The target is a GINS subunit domain-containing protein from Pyrobaculum, and the sequence shown may be just one domain of it. Its site combines a largely hydrophobic patch of helix and strand with the start of the chain and helices near the far end.

Target sequence: MFHSVINFHPVRVVFKRDVSLPSLGLSYQTNTVAEVPLFLALKLADMDAVEIDESYVISPKDVATLKYAEQRDNYPVKLPEGFYPRVRITIYLLGKKGDSKTVRAVIQEVRELLIERVRKIAMLIAARPELANDQSFLERLTPEEKALLTSMHNAITSFILSVI

Starting design, an 88-residue minibinder: MDKVDKIFENALDTLEDLIENAKKNNDDEIEVEVLKLLKDYIKYLFSEYKEIKEAFKNGGFSDDKDEGAERFFDKLKILAEILLGAKQ

Predicted starting complex, target first:
Amino acid sequence: MFHSVINFHPVRVVFKRDVSLPSLGLSYQTNTVAEVPLFLALKLADMDAVEIDESYVISPKDVATLKYAEQRDNYPVKLPEGFYPRVRITIYLLGKKGDSKTVRAVIQEVRELLIERVRKIAMLIAARPELANDQSFLERLTPEEKALLTSMHNAITSFILSVI
Amino acid sequence: MDKVDKIFENALDTLEDLIENAKKNNDDEIEVEVLKLLKDYIKYLFSEYKEIKEAFKNGGFSDDKDEGAERFFDKLKILAEILLGAKQ
């Protein structure tokens, strides 16, 4: 989905210059700290209006550690808060610095982690549809993955009902 | 057309007017680009609302539909908070 839940995650930014948005009644001074949705943070950063906190950056080693933990568990391992938004921020910030080697490493590790998690979620919901309402299972998923789970569950349920 | 459809259409019309005024009144590309981006996300939410409305019409009540509606309202709240600054 083009405008997934990931784009609405709050991101802390610092304004690099005065920014006036009179149509919205908003005004920010240089050095003002604000939280804005990811979609806005990336746009403003691309226009050199804000700086996104470097602490959001995730290393390929950090992703690999999560990947290995994922491979050892039959259930999805709980990811750090804001993990997928941080991946988007990491790719953006490292790309802006021209560090294409690290960007490729992050993308590769994230792709492997994602494939494992999506495969596991799909298998579990197909075998145990009641997990869609199981709070202990849902707590293992990110908001983006909960949206994915809902879509998978709907599709599976609709197909079964169309047959029987 | 229901009341929510009209609210979305009015919001999109308002954003078009705001974009046009921003282009005429100054050279600040940031405001124009932010307004265009907000318009894209309002269009996205309108499309999602239509999907939710169809799901309730065709399938009746379900937990999946309730969760989908909740996520929609969370996103709508975020955009509305940004847009409320435009209503002095």

Every structure and outcome here is computed, and none is measured. Mutations are always in the binder. Each candidate is made from, and compared with, the best design so far, called the working design.

At the start, the binder's second helix lies along target Leu21, Phe39, Leu40 and Lys43, while its third runs past target Phe8, Pro37 and Thr150.

## Positions 67 and 68

In the third helix, binder Glu67 grazes target Ala132, Asn133 and Thr150, and Gly68 has no lasting contact. What does E67I+G68M do?

Computed binding goes up, and this candidate becomes the working design. Ile67 rests against target Thr150, which Met68 also brushes. Added nonpolar contact may help, as may replacing a helix-weakening glycine, though neither mutation is tested alone.

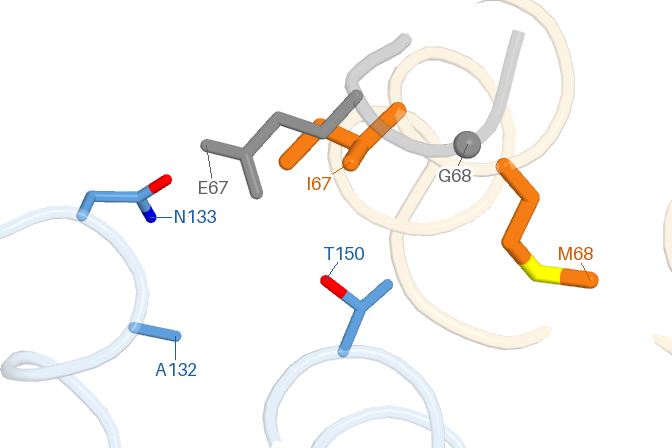
E67I+G68M near target Ala132, Asn133 and Thr150, with old side chains gray, new ones orange and target residues blue. Dashes in these pictures mark polar contacts in a single prediction; only those that persist from model to model count as bonds in the text.

## Positions 18 and 51

Binder Leu18, in the first helix, leans on target Ser23, while Glu51, in the second, just reaches target Met1. How does L18H+E51W fare?

It scores far below the working design. His18 stays against Ser23, and Trp51 meets target Met1, Ser151 and Asn154. Binder Asp64, however, loses contact with target Thr150 and a hydrogen bond to Asn154, so the large ring may disturb its neighbours.

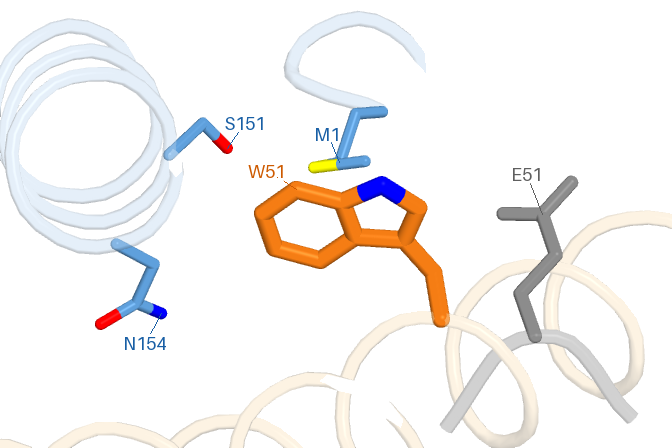
E51W with target Met1, Ser151 and Asn154.

## Positions 29 and 51

In the second helix, binder Glu29 skims target Met47, as Glu51 does target Met1. What follows from E29P+E51A?

Predicted affinity is much lower. Pro29 still skims Met47, Ala51 has no stable partner, and binder Phe61 and Asp64 lose contacts with target His153. Proline may strain the helix, or the glutamate at 51 may be missed.

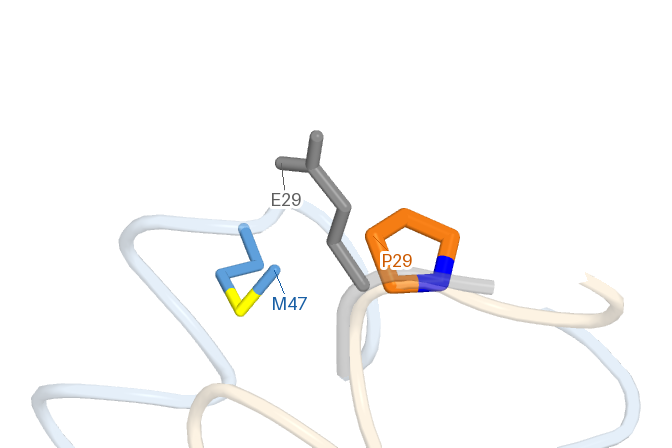
E29P beside target Met47.

## Positions 75 and 85

Binder Lys75, in the third helix, hydrogen-bonds to target Ser4 and lies against Phe8. Binder Gly85, in a loop, grazes target Leu24. What happens with K75F+G85F?

The candidate is far inferior by the score, and the binder shifts on the target. Phe75 trades its old partners for target Met1, while Phe85 meets target Leu26, Pro37 and Leu40. The rings may be too bulky for the original placement.

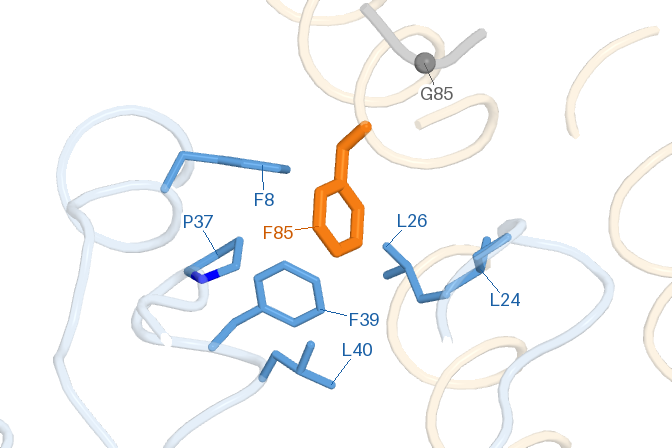
G85F, with the old binder overlaid on the new pose, near target Leu24, Leu26, Pro37 and Leu40.

## Positions 37 and 67

Binder Leu37, in the second helix, sits among target Phe39, Leu40 and Lys43, and Ile67 rests on target Thr150. Where does L37W+I67T land?

It scores far below the working design, with a shifted pose. Trp37 keeps only Phe39, Thr67 has no persistent contact, and binder Tyr41 loses target Phe39. Crowding at 37 and lost nonpolar contact at 67 are both plausible causes.

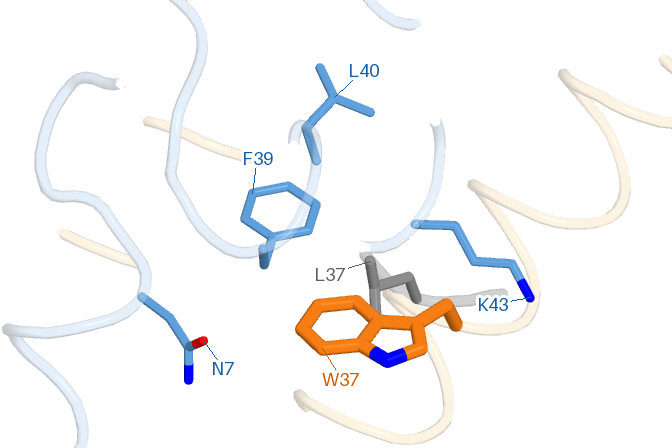
L37W with target Phe39, Leu40 and Lys43.

## Positions 41 and 75

Binder Tyr41, in the second helix, hydrogen-bonds to target Asn7 and lies against Phe8 and Phe39. Binder Lys75 contacts target Ser4 and Phe8. What is the effect of Y41N+K75N?

Computed binding drops sharply. Asn41 retains the same target partners, and Asn75 touches Phe8 and bonds to the Ser4 backbone. Short polar side chains probably cover the target's aromatic rings less well.

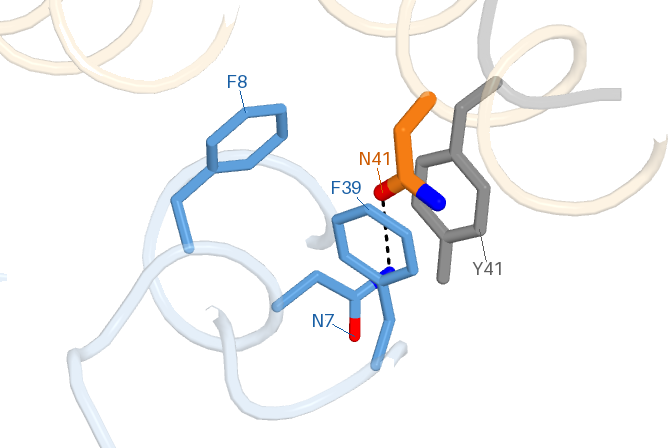
Y41N with target Asn7, Phe8 and Phe39.

## Positions 37 and 44

Binder Leu37 touches target Phe39, Leu40 and Lys43. Two turns along, Tyr44 lies against target His3 and hydrogen-bonds to Ser4. How does L37V+Y44F compare?

Its predicted affinity is far lower. Val37 no longer reaches Leu40, and Phe44 stays beside His3 and Ser4 without the hydrogen bond. The missing hydroxyl may matter, but this pair cannot separate the two effects.

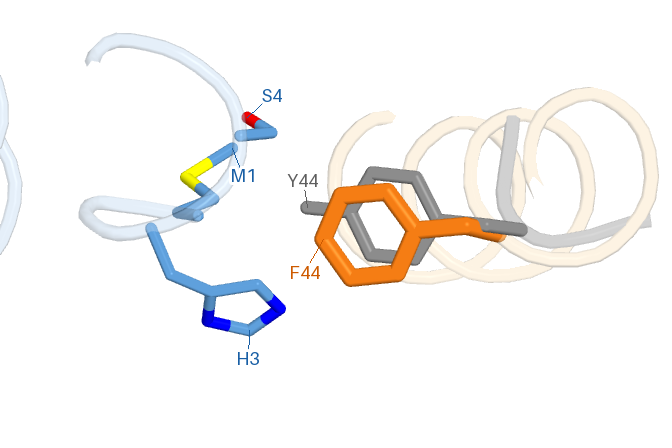
Y44F with target Met1, His3 and Ser4.

## Positions 45 and 87

Neither binder Leu45, in the second helix, nor Lys87, in the closing loop, holds a contact with the target. What comes of L45Q+K87E?

The result is far inferior by the score. Gln45 gains a hydrogen bond to target Ser4 and Glu87 stays free, but the pose moves and contacts with target Leu40, Thr150 and His153 are lost. Leu45 may support the binder's own fold.

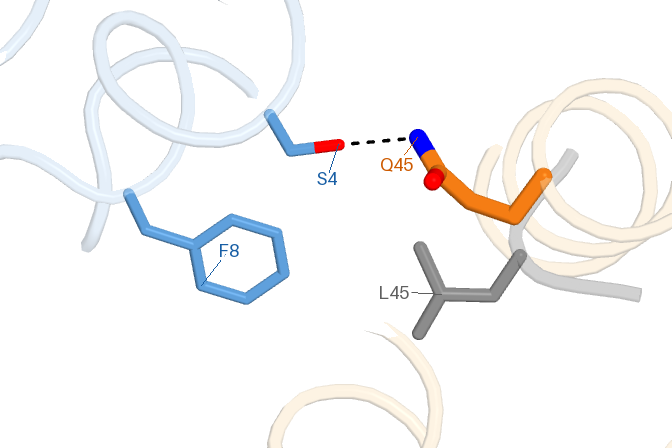
Q45, introduced by L45Q, near target Ser4 and Phe8.

## Positions 29 and 71

Binder Glu29 brushes target Met47. Binder Arg71, in the third helix, lies along target Lys146 and Ala147 and hydrogen-bonds to Thr150. What does E29Q+R71P bring?

Computed binding goes down steeply. Gln29 behaves much like the glutamate, whereas Pro71 loses all those contacts. Proline lacks a backbone NH and probably distorts this helix.

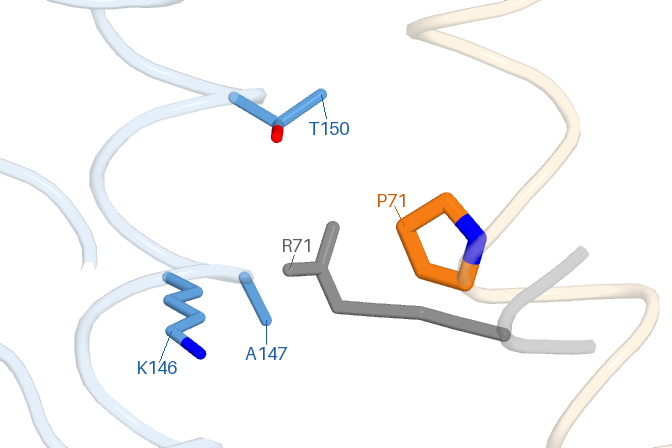
R71P with target Lys146, Ala147 and Thr150.

## Positions 28 and 83

Binder Asp28, in a loop, forms a salt bridge with target Arg17, and Leu83, late in the third helix, grazes target Leu24. How does D28G+L83W turn out?

It scores below the working design. Gly28 gives up the salt bridge, and Trp83 settles against Leu24 while binder Leu38 loses target Leu24 and Phe39. The new contact seems insufficient to repay these losses.

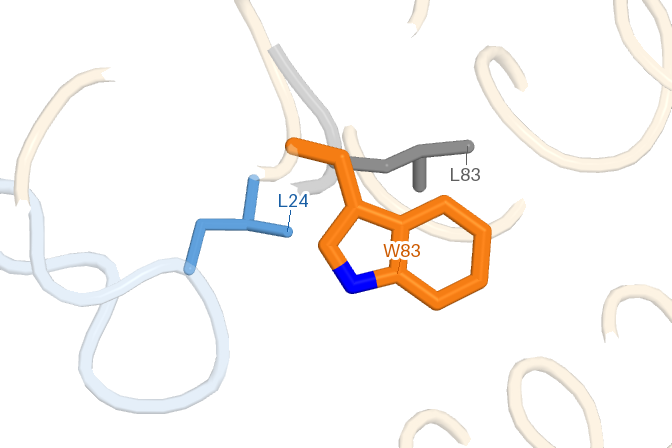
L83W beside target Leu24.

## Positions 37 and 38

Binder Leu37 contacts target Phe39, Leu40 and Lys43, and its neighbour Leu38 contacts target Leu24 and Phe39. What about L37N+L38V?

Predicted affinity falls a long way. Asn37 keeps Phe39 and Lys43, but Val38 loses Leu24 and hardly reaches Phe39. Shortening both side chains and making one polar likely leaves this hydrophobic patch poorly covered.

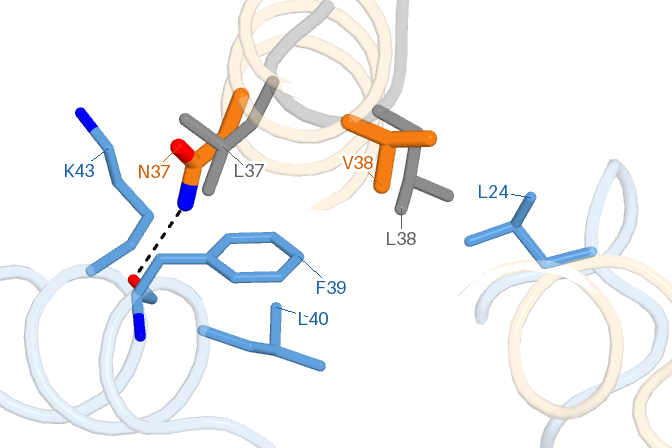
L37N+L38V with target Leu24, Phe39, Leu40 and Lys43.

## Positions 48 and 71

Binder Glu48, in the second helix, only brushes target Ser4, while Arg71 contacts target Lys146, Ala147 and Thr150. What does E48D+R71Q change?

This candidate is superior by the score and becomes the working design. Asp48 touches target Phe2 and hydrogen-bonds to both the side chain and backbone of His3. Gln71 meets target Phe2 and Val5 and bonds to the Pro143 backbone, and binder Glu51 gains a bond to the target Met1 backbone. Together, the shorter side chains seem to let the target's first residues nestle between the two helices.

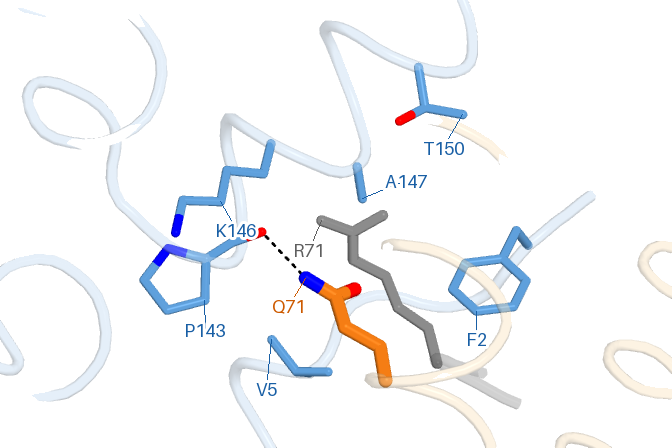
R71Q with target Phe2, Val5, Pro143, Lys146, Ala147 and Thr150.

## Positions 63 and 64

Early in the third helix, binder Asp63 touches target Asn133, while Asp64 touches target Thr150 and hydrogen-bonds to His153. Where does D63K+D64L leave things?

Computed binding is about the same, and the working design stays. Lys63 hydrogen-bonds to target Asn133 and Gln135 and touches Leu138. Leu64 meets target Ala132, Leu149, Thr150 and His153. These gains may simply offset the lost bond to His153.

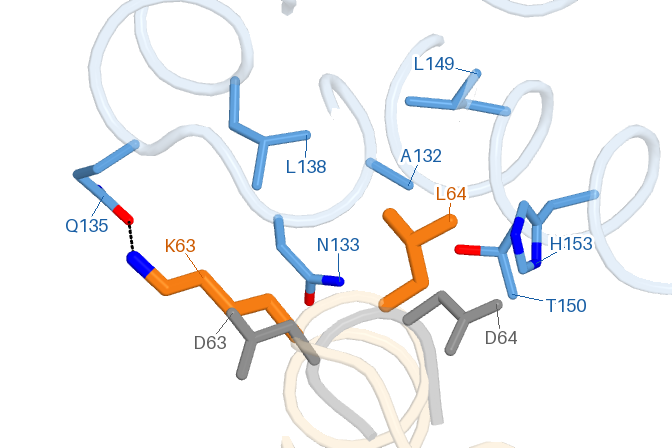
D63K+D64L with target Ala132, Asn133, Gln135, Leu138, Leu149, Thr150 and His153.

## Positions 18 and 75

Binder Leu18 rests on target Ser23. Binder Lys75 now bonds to the target His3 backbone and lies against Val5 and Phe8. How does L18K+K75N perform?

Predicted affinity is lower. Lys18 adds a bond to the Ser23 backbone, but Asn75 keeps only Phe8, and binder Tyr44 and Asp48 each lose a bond to His3. Lysine's reach at 75 may help hold that network together, though the mutation at 18 could also contribute.

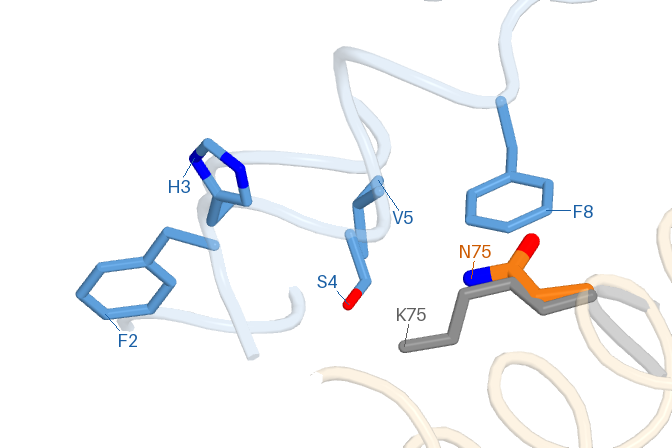
K75N with target Phe2, His3, Ser4, Val5 and Phe8.

## Positions 37 and 62

Binder Leu37 now touches just target Phe39 and Lys43, and Ser62, in a loop, has no regular partner. What results from L37V+S62G?

The candidate scores roughly level with the working design and is not kept. Val37 preserves both contacts, and Gly62 makes none. Valine appears tolerable here, which casts suspicion on Y44F in the earlier pair, although the surrounding interface has since changed.

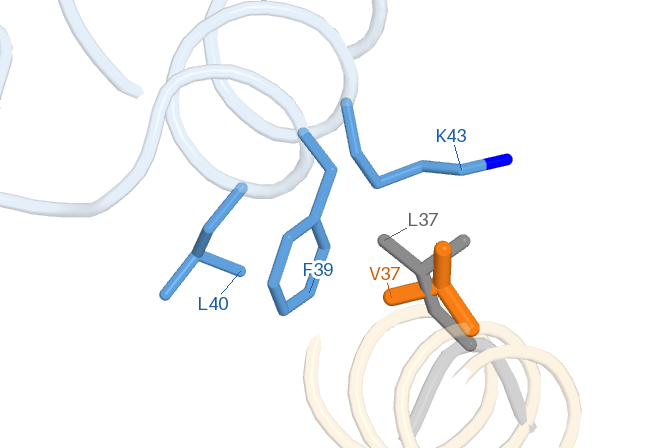
L37V with target Phe39, Leu40 and Lys43.

## What the predictions favor

The best design carries E48D+E67I+G68M+R71Q. It scores far above the start, and its interface is predicted with confidence.

Final sequence: MDKVDKIFENALDTLEDLIENAKKNNDDEIEVEVLKLLKDYIKYLFSDYKEIKEAFKNGGFSDDKDIMAEQFFDKLKILAEILLGAKQ

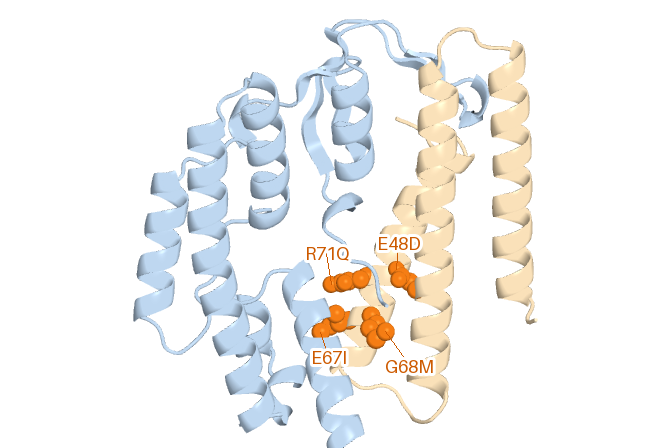
The final complex, with the target pale blue, the binder pale orange and side chains that differ from the start as orange spheres.

The predictions favor aliphatic side chains at binder positions 34, 35, 37, 38 and 79 over the patch formed by target Leu21, Leu24, Phe39 and Leu40. Binder Tyr41 suits target Asn7 and Phe8, offering both a ring and a hydroxyl. At the rim, binder Asp28 and Glu33 pair with target Arg17 and Lys43, and Glu31 bonds to target Ser23.

The target's first residues appear to want hydrogen-bonding partners, supplied by binder Tyr44, Asp48, Glu51 and Lys75, with Met68 and Gln71 against target Phe2. Binder Ile67 adds nonpolar contact with target Leu138 and Lys146, while positions 63 and 64 tolerate quite different chemistry.

The predictions disfavor helical prolines, added bulky aromatics, and shorter side chains at binder positions 38, 41 and 75. Since all mutations came in pairs, these preferences remain inferences.